Side-chain changes in a minibinder for a deazaflavin-dependent oxidoreductase

The target is a nitroreductase family deazaflavin-dependent oxidoreductase from a Deltaproteobacteria bacterium. Its site combines strands and loops rich in charged residues with helices bearing aromatic side chains.

Target sequence: MTLELDDRESLMRASYIRLTATGRKTGERRTVELSFAVKGNEILCLAGDGGKVQWYQNLLSDPKVSIRVGNISLRGRAVKRISHPKKLAREILALFREKYGAAYVRDWYQGTDRAPVRIKVLGRKLD

Starting binder, 94 residues: SKKIKNLSPKDRKVFKEKLPELKKLLKKFENGTAEPGENSNAKEEPEFKAILAELRKNLSPAAIEALYPFFGARIPDVEGAVRKAISDLKELLK

The predicted pose of the binder on its target:
């Protein structure tokens, strides 16, 4: 089992994750703090401005990521192809509405296109 | 929150002054010159918050209400928030 029960519980309690990916222009690590939801063994995010944000473009270039939440570090891989992106984005918005509230979703996500992100959790990152 | 229909001349001036500062900050993300590593955005987030503080200090209550999400608690995805701020200011200036 890739996402252990204790790690899932820690993710479910957390408000935000820190996602680190490889910057496609420089090769340097780039870390961003993101709103997220958990579904099964996956972490779900939405990328603003139709996916124009750099952190999303970096995932398209190299899907390997690390994810930090509290004292837990996880390895993950972004899913490059999403069959029904508009449907998935609406599902993620519904999860965000439940987690963060309707006002939060209205204020931050209403209006422009959002690119959905699925990150499969591969296990703990050991130091 | 209620949408304001027309900015006052003072609010319009403040938006016009701050929009270039937001665009300059966005260029740091787009050009790859934003701070990398474990402390990514460590310089850009305070820079954004300083611009927001100037907006809050100089805007009317109605204009502040129109920009409420930016004055709330934590701002995740700093680049995305900067892009949204630019978009919102442009829309309100129309």

Nothing here has been assayed: all structures and effects on binding are computed. Each mutant is made from the best design so far and compared with it. Residues belong to the binder unless marked as the target's.

1. E35D shortens a loop glutamate that grazes target R30. Might this mutant be expected to bind more poorly? Prediction: No; binding should be similar. D35 has no steady target contact, suggesting that the light touch matters little in this setting. The starting design stays.

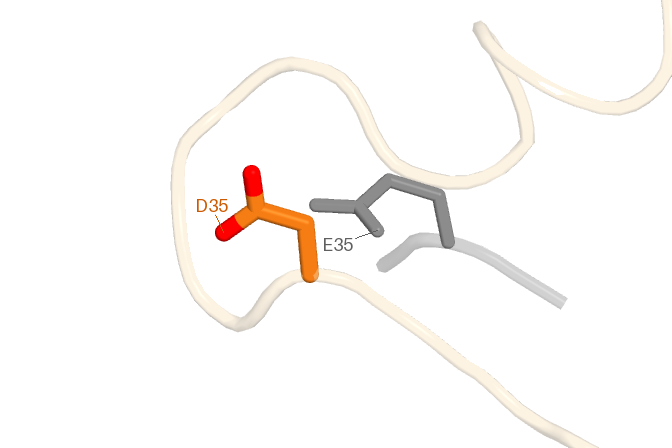
E35D, overlaid with the old side chain gray and the new one orange; target residues, blue in close-ups, are too distant to appear. Here and below, any dashes link polar atoms that lie close in one sampled model; some don't hold up in repeat predictions, and the text doesn't count them.

2. P69F replaces a loop proline resting against target D107 and W108. How does it stack up against the best design so far? Prediction: Far behind. No reliable binding arrangement emerges. Proline's compact ring may both fit this surface and hold the loop in shape.

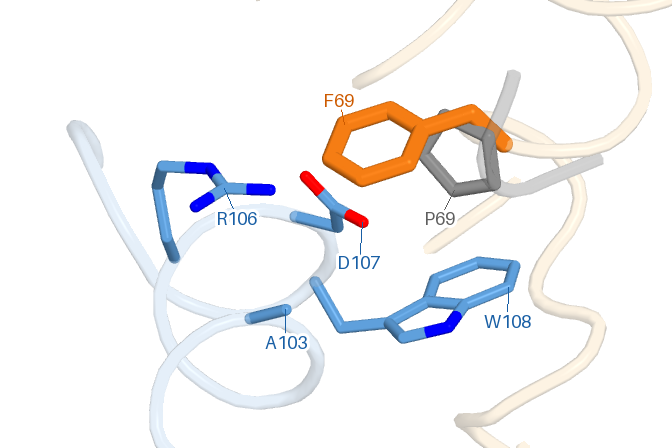
P69F, overlaid on the earlier pose, with target A103, R106, D107 and W108.

3. R83F changes a helix 4 arginine that lies against target K52 and forms a salt bridge with target D49. Does the mutant still hold on as well? Prediction: No, it should hold far less well. Its placement is uncertain, plausibly because phenylalanine cannot replace the charge pairing.

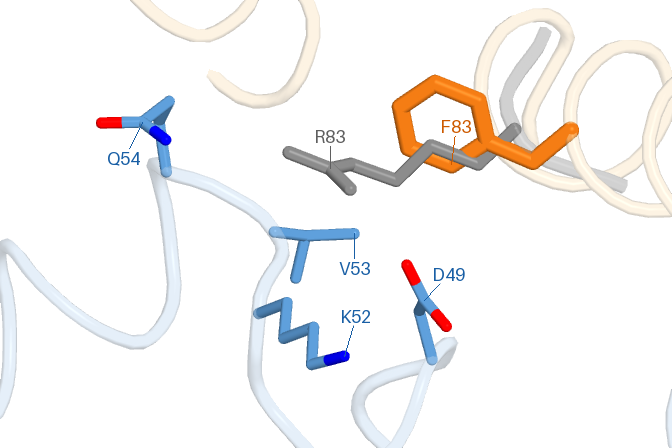
R83F, overlaid on the earlier pose, with target D49, K52, V53 and Q54.

4. R74K/D77N alters two loop residues. R74 touches target Y16 and forms a salt bridge with target E33. D77 contacts target L34 and W55, hydrogen bonding to that tryptophan and, backbone to backbone, to target E33. Might binding suffer? Prediction: Yes, much poorer binding is expected. The mutant cannot be placed with confidence. These polar contacts may need exact geometry or charge, though neither change is tested alone.

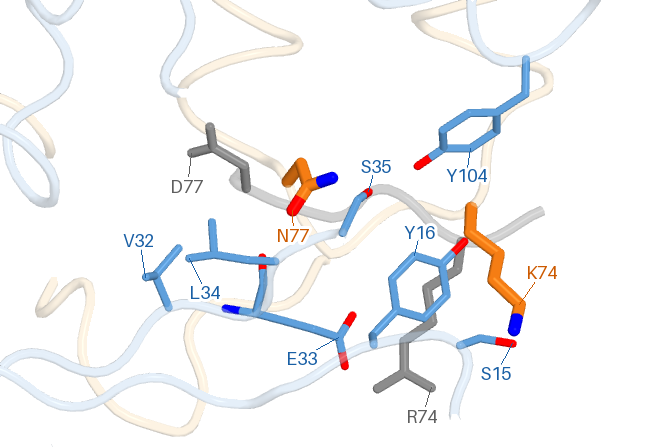
R74K/D77N, overlaid on the earlier pose, with target residues including Y16, E33 and L34.

5. R56K exchanges positive side chains at a helix 2 position with no steady target contact. How does its binding compare with the best design so far? Prediction: Ahead of it. K56 also lacks a steady contact, while R83 gains one with target V53 and P76 loses one with target L34. These shifts do not clearly explain the gain. R56K is carried forward.

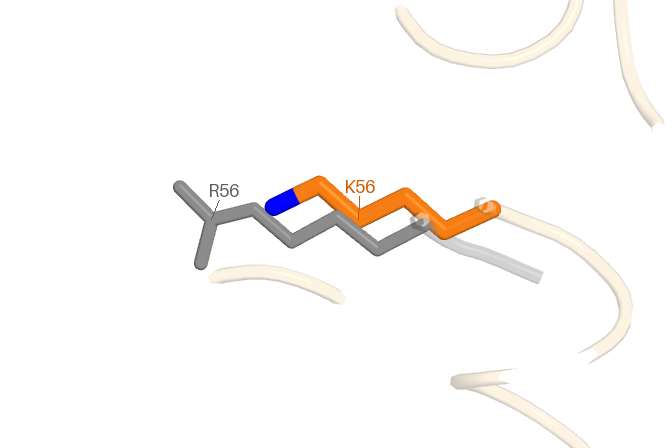
R56K, with no target residue near enough to draw.

6. P36T/P69I replaces two loop prolines, the first touching target E28 and R30, the second target D107 and W108. Does the binder keep its grip? Prediction: No, it should hold far less well. No dependable pose is found. Losing the rings may loosen the loops, but either change could be responsible.

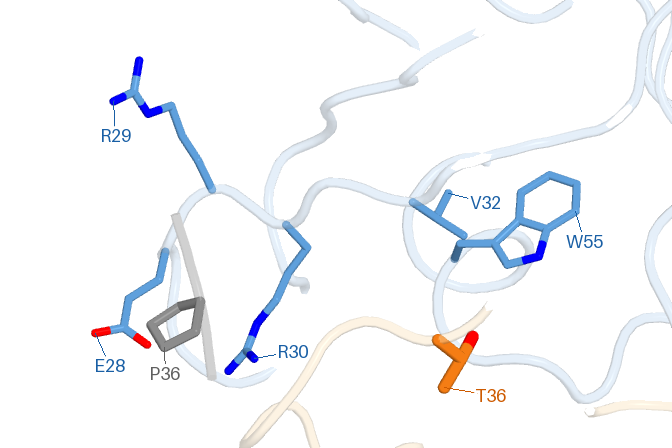
P36T, overlaid on the earlier pose, with target residues including E28, R29 and R30.

7. P20A/I75Y changes a helix 1 proline without steady target contact and a loop isoleucine touching target W108. Might this mutant bind more poorly? Prediction: Yes, poorer binding is expected. Y75 still touches target W108, P76 shifts from target Y16 to target W108, and D77 loses its hydrogen bonds to target E33 and W55. The loop seems to sit differently, through either change or both.

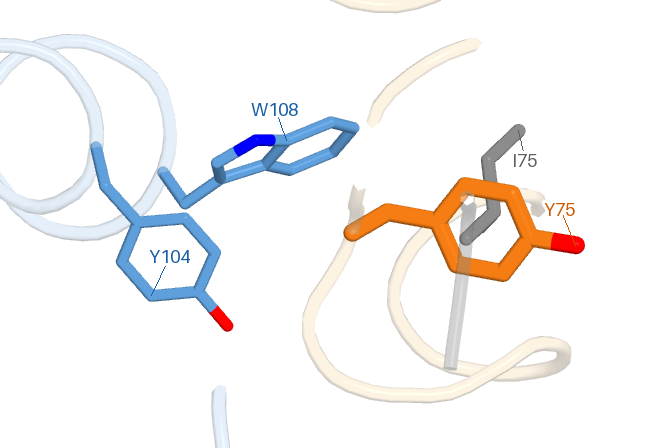
I75Y with target Y104 and W108.

8. G37N/R83Y replaces a loop glycine whose backbone hydrogen bonds to that of target R29, and the arginine contacting target D49, K52 and V53. Where does it stand on binding? Prediction: Far behind the best design so far. Its position on the target is unresolved. As with R83F, losing the salt bridge may hurt; asparagine could also restrict the loop's backbone.

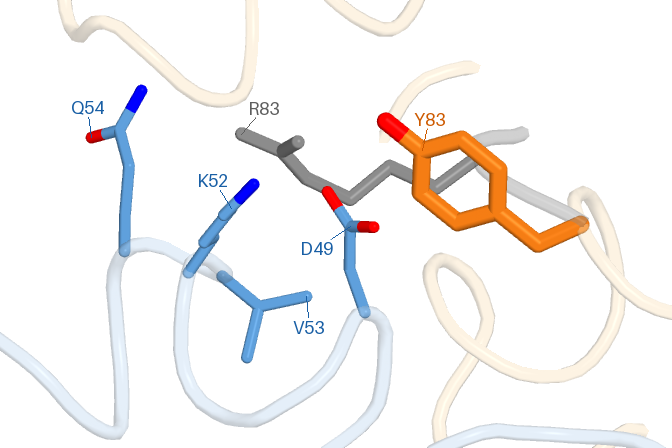
R83Y with target D49, K52, V53 and Q54.

9. E45K reverses a charge in helix 2, where the glutamate has no steady target contact. Does the mutant hold on as well as before? Prediction: No, a much weaker hold is expected. K45 has no steady partner either, so direct contacts do not explain this. A longer-range electrostatic effect is possible.

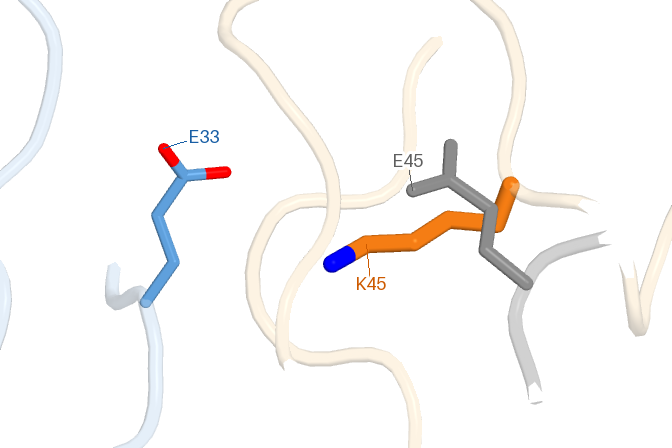
E45K, with the old binder overlaid on the new pose, near target E33.

10. P76A/A81I replaces a loop proline touching target Y16 and E33 and enlarges a helix 4 alanine that brushes target W108. Might binding weaken? Prediction: Yes, it should weaken greatly. No convincing arrangement emerges. A looser loop or crowding near the tryptophan could each account for this.

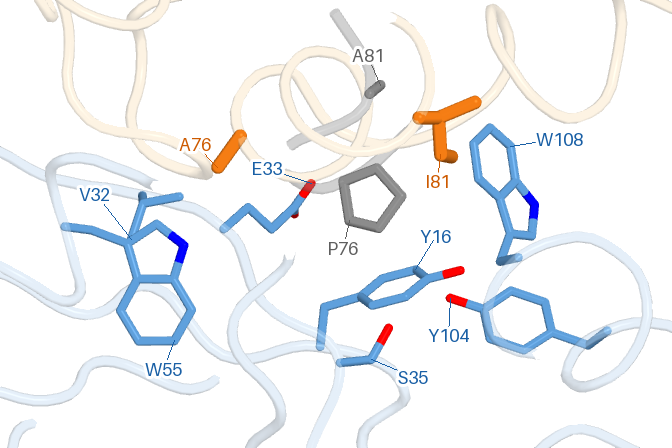
P76A/A81I, overlaid on the earlier pose, with target residues including Y16, E33 and W108.

11. N41Y/I75Y places tyrosines at two loop positions, where N41 grazes target T31 and I75 rests on target W108. How does it stack up against the best design so far? Prediction: Ahead on binding. Y41 meets target V32, while Y75 lies against target W108 and Y109 and hydrogen bonds to target R114. P76 regains target L34, and R83 loses target V53. The rings probably add useful packing, but neither earns sole credit, and I75Y fares worse when paired with P20A. Both changes are carried forward.

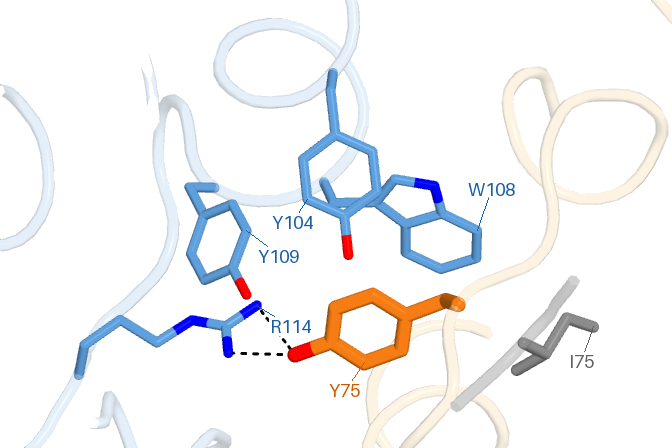
I75Y with target Y104, W108, Y109 and R114.

12. N31S/E35D shortens a helix 1 asparagine that brushes target K25 and the glutamate that grazes target R30. Does the mutant hold on as firmly? Prediction: No, it should hold far less well. It has no trustworthy pose. Such light contacts explain little, though neighboring backbone hydrogen bonds might be disturbed.

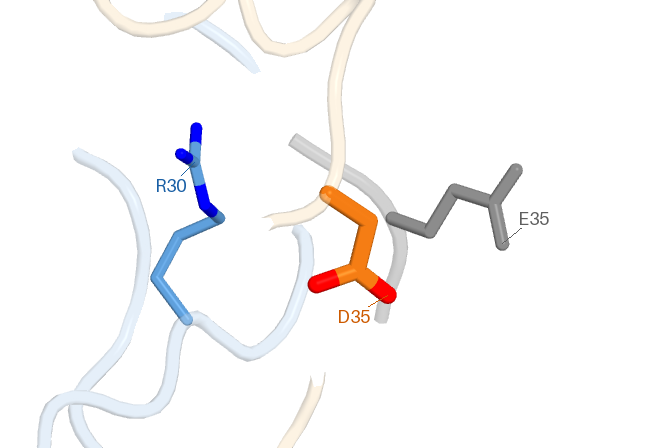
E35D with target R30.

13. T33E/E35D adds a negative charge at a loop position without steady target contact and again shortens the glutamate beside target R30. Might poorer binding be expected? Prediction: Yes, far poorer. The binder's placement is again uncertain. E35D, shared with the previous mutant, is a possible cause, but these pairs do not isolate it.

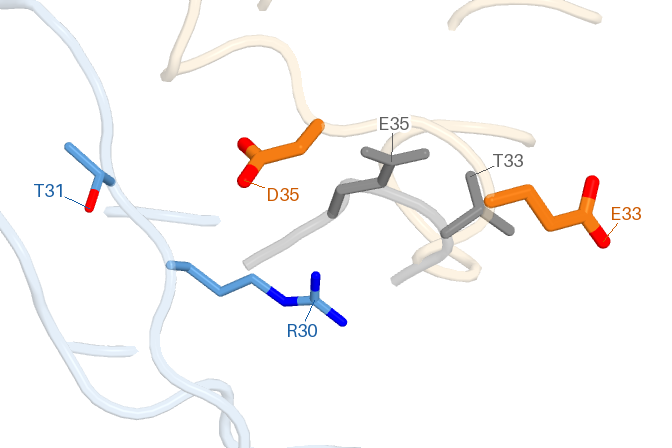
T33E/E35D, overlaid on the earlier pose, with target R30 and T31.

14. A73F/A81L enlarges two alanines: A73, in a loop, skims target W108, and A81 now sits against it. How does binding compare with the best design so far? Prediction: Far behind. F73 reaches target A103, Y104, D107 and W108, and L81 retains the tryptophan contact. The extra bulk may strain the fit despite the added contacts.

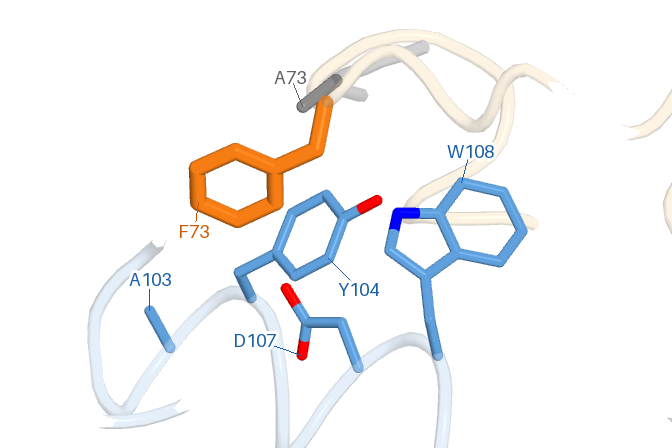
A73F with target A103, Y104, D107 and W108.

15. A42D/R83Y changes a helix 2 alanine without steady target contact, plus the arginine that pairs with target D49 and hydrogen bonds to the backbone of target K52. Does the grip survive? Prediction: No, it should be much weaker. D42 forms a salt bridge with target R18, and Y83 touches target D49, K52 and V53 without arginine's polar bonds. New polar contacts appear at E30, R74 and P76, but E30, G32 and A34 lose backbone hydrogen bonds to target K25 or R30. The losses apparently outweigh the gains.

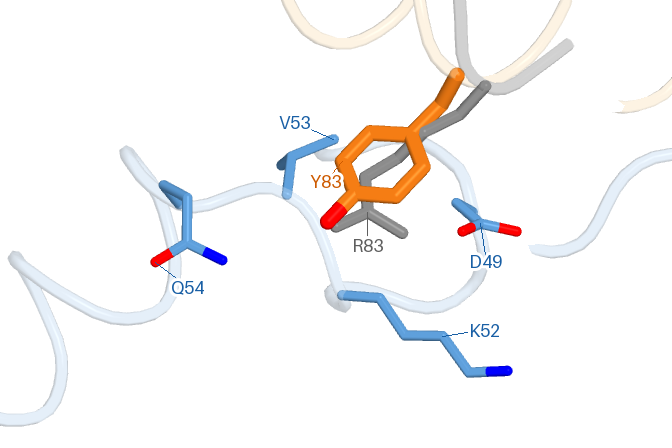
R83Y with target D49, K52, V53 and Q54.

16. E35D alone shortens the glutamate grazing target R30, now in a binder carrying N41Y/R56K/I75Y. Might it bind more poorly? Prediction: Yes, much poorer binding is expected. D35 still grazes that arginine. Y41, R74 and P76 gain packing contacts, but S40 stops packing against target T31, and Y75 loses target Y109 and R114. A change that is neutral in the starting design seems here to shift the wider interface.

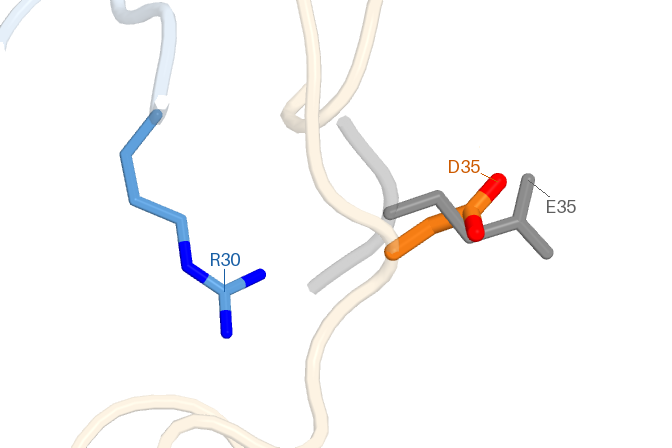
E35D beside target R30.

17. P69K puts lysine in place of the proline against target D107 and W108. How does it stack up on binding? Prediction: Far behind the best design so far. No reliable pose emerges, although lysine could in principle pair with the aspartate. Together with the phenylalanine and isoleucine mutants, this suggests that proline's shape and rigidity matter here.

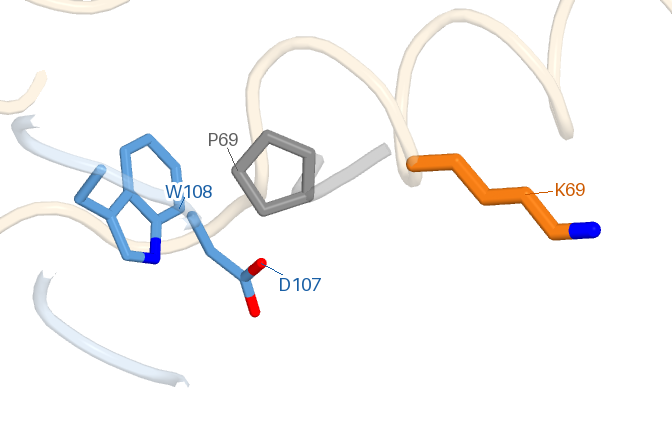
P69K, overlaid on the earlier pose, with target D107 and W108.

The best design overall is mutant 11, which carries N41Y/R56K/I75Y. It is predicted to bind far better than the starting design, and its interface is modelled with confidence.

Final sequence: SKKIKNLSPKDRKVFKEKLPELKKLLKKFENGTAEPGENSYAKEEPEFKAILAELKKNLSPAAIEALYPFFGARYPDVEGAVRKAISDLKELLK

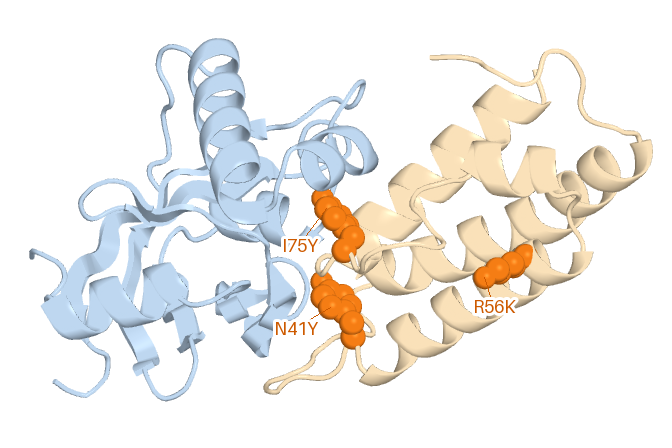
The final complex, with the target pale blue, the binder pale orange and side chains that differ from the start as orange spheres.

For this target, the predictions favor a close fit around target W108, supplied by P69, F70, Y75, A81 and K84. Proline is preferred at binder position 69, and small side chains appear safer at 73 and 81, although those are changed only in pairs. Tyrosines at 41 and 75 are favored together, reaching target V32, Y109 and R114. Lysine is favored over arginine at binder position 56 for no evident contact reason.

Polar contacts complete the modelled interface: R83 pairs with target D49, R74 pairs with target E33, and D77 hydrogen bonds to target W55. The binder's stretch from E30 to S40 adds hydrogen bonds, largely through its backbone. The predictions favor keeping these residues, the interface prolines and E45, and avoiding aromatic replacements for R83 or a shorter side chain at E35 in the final design.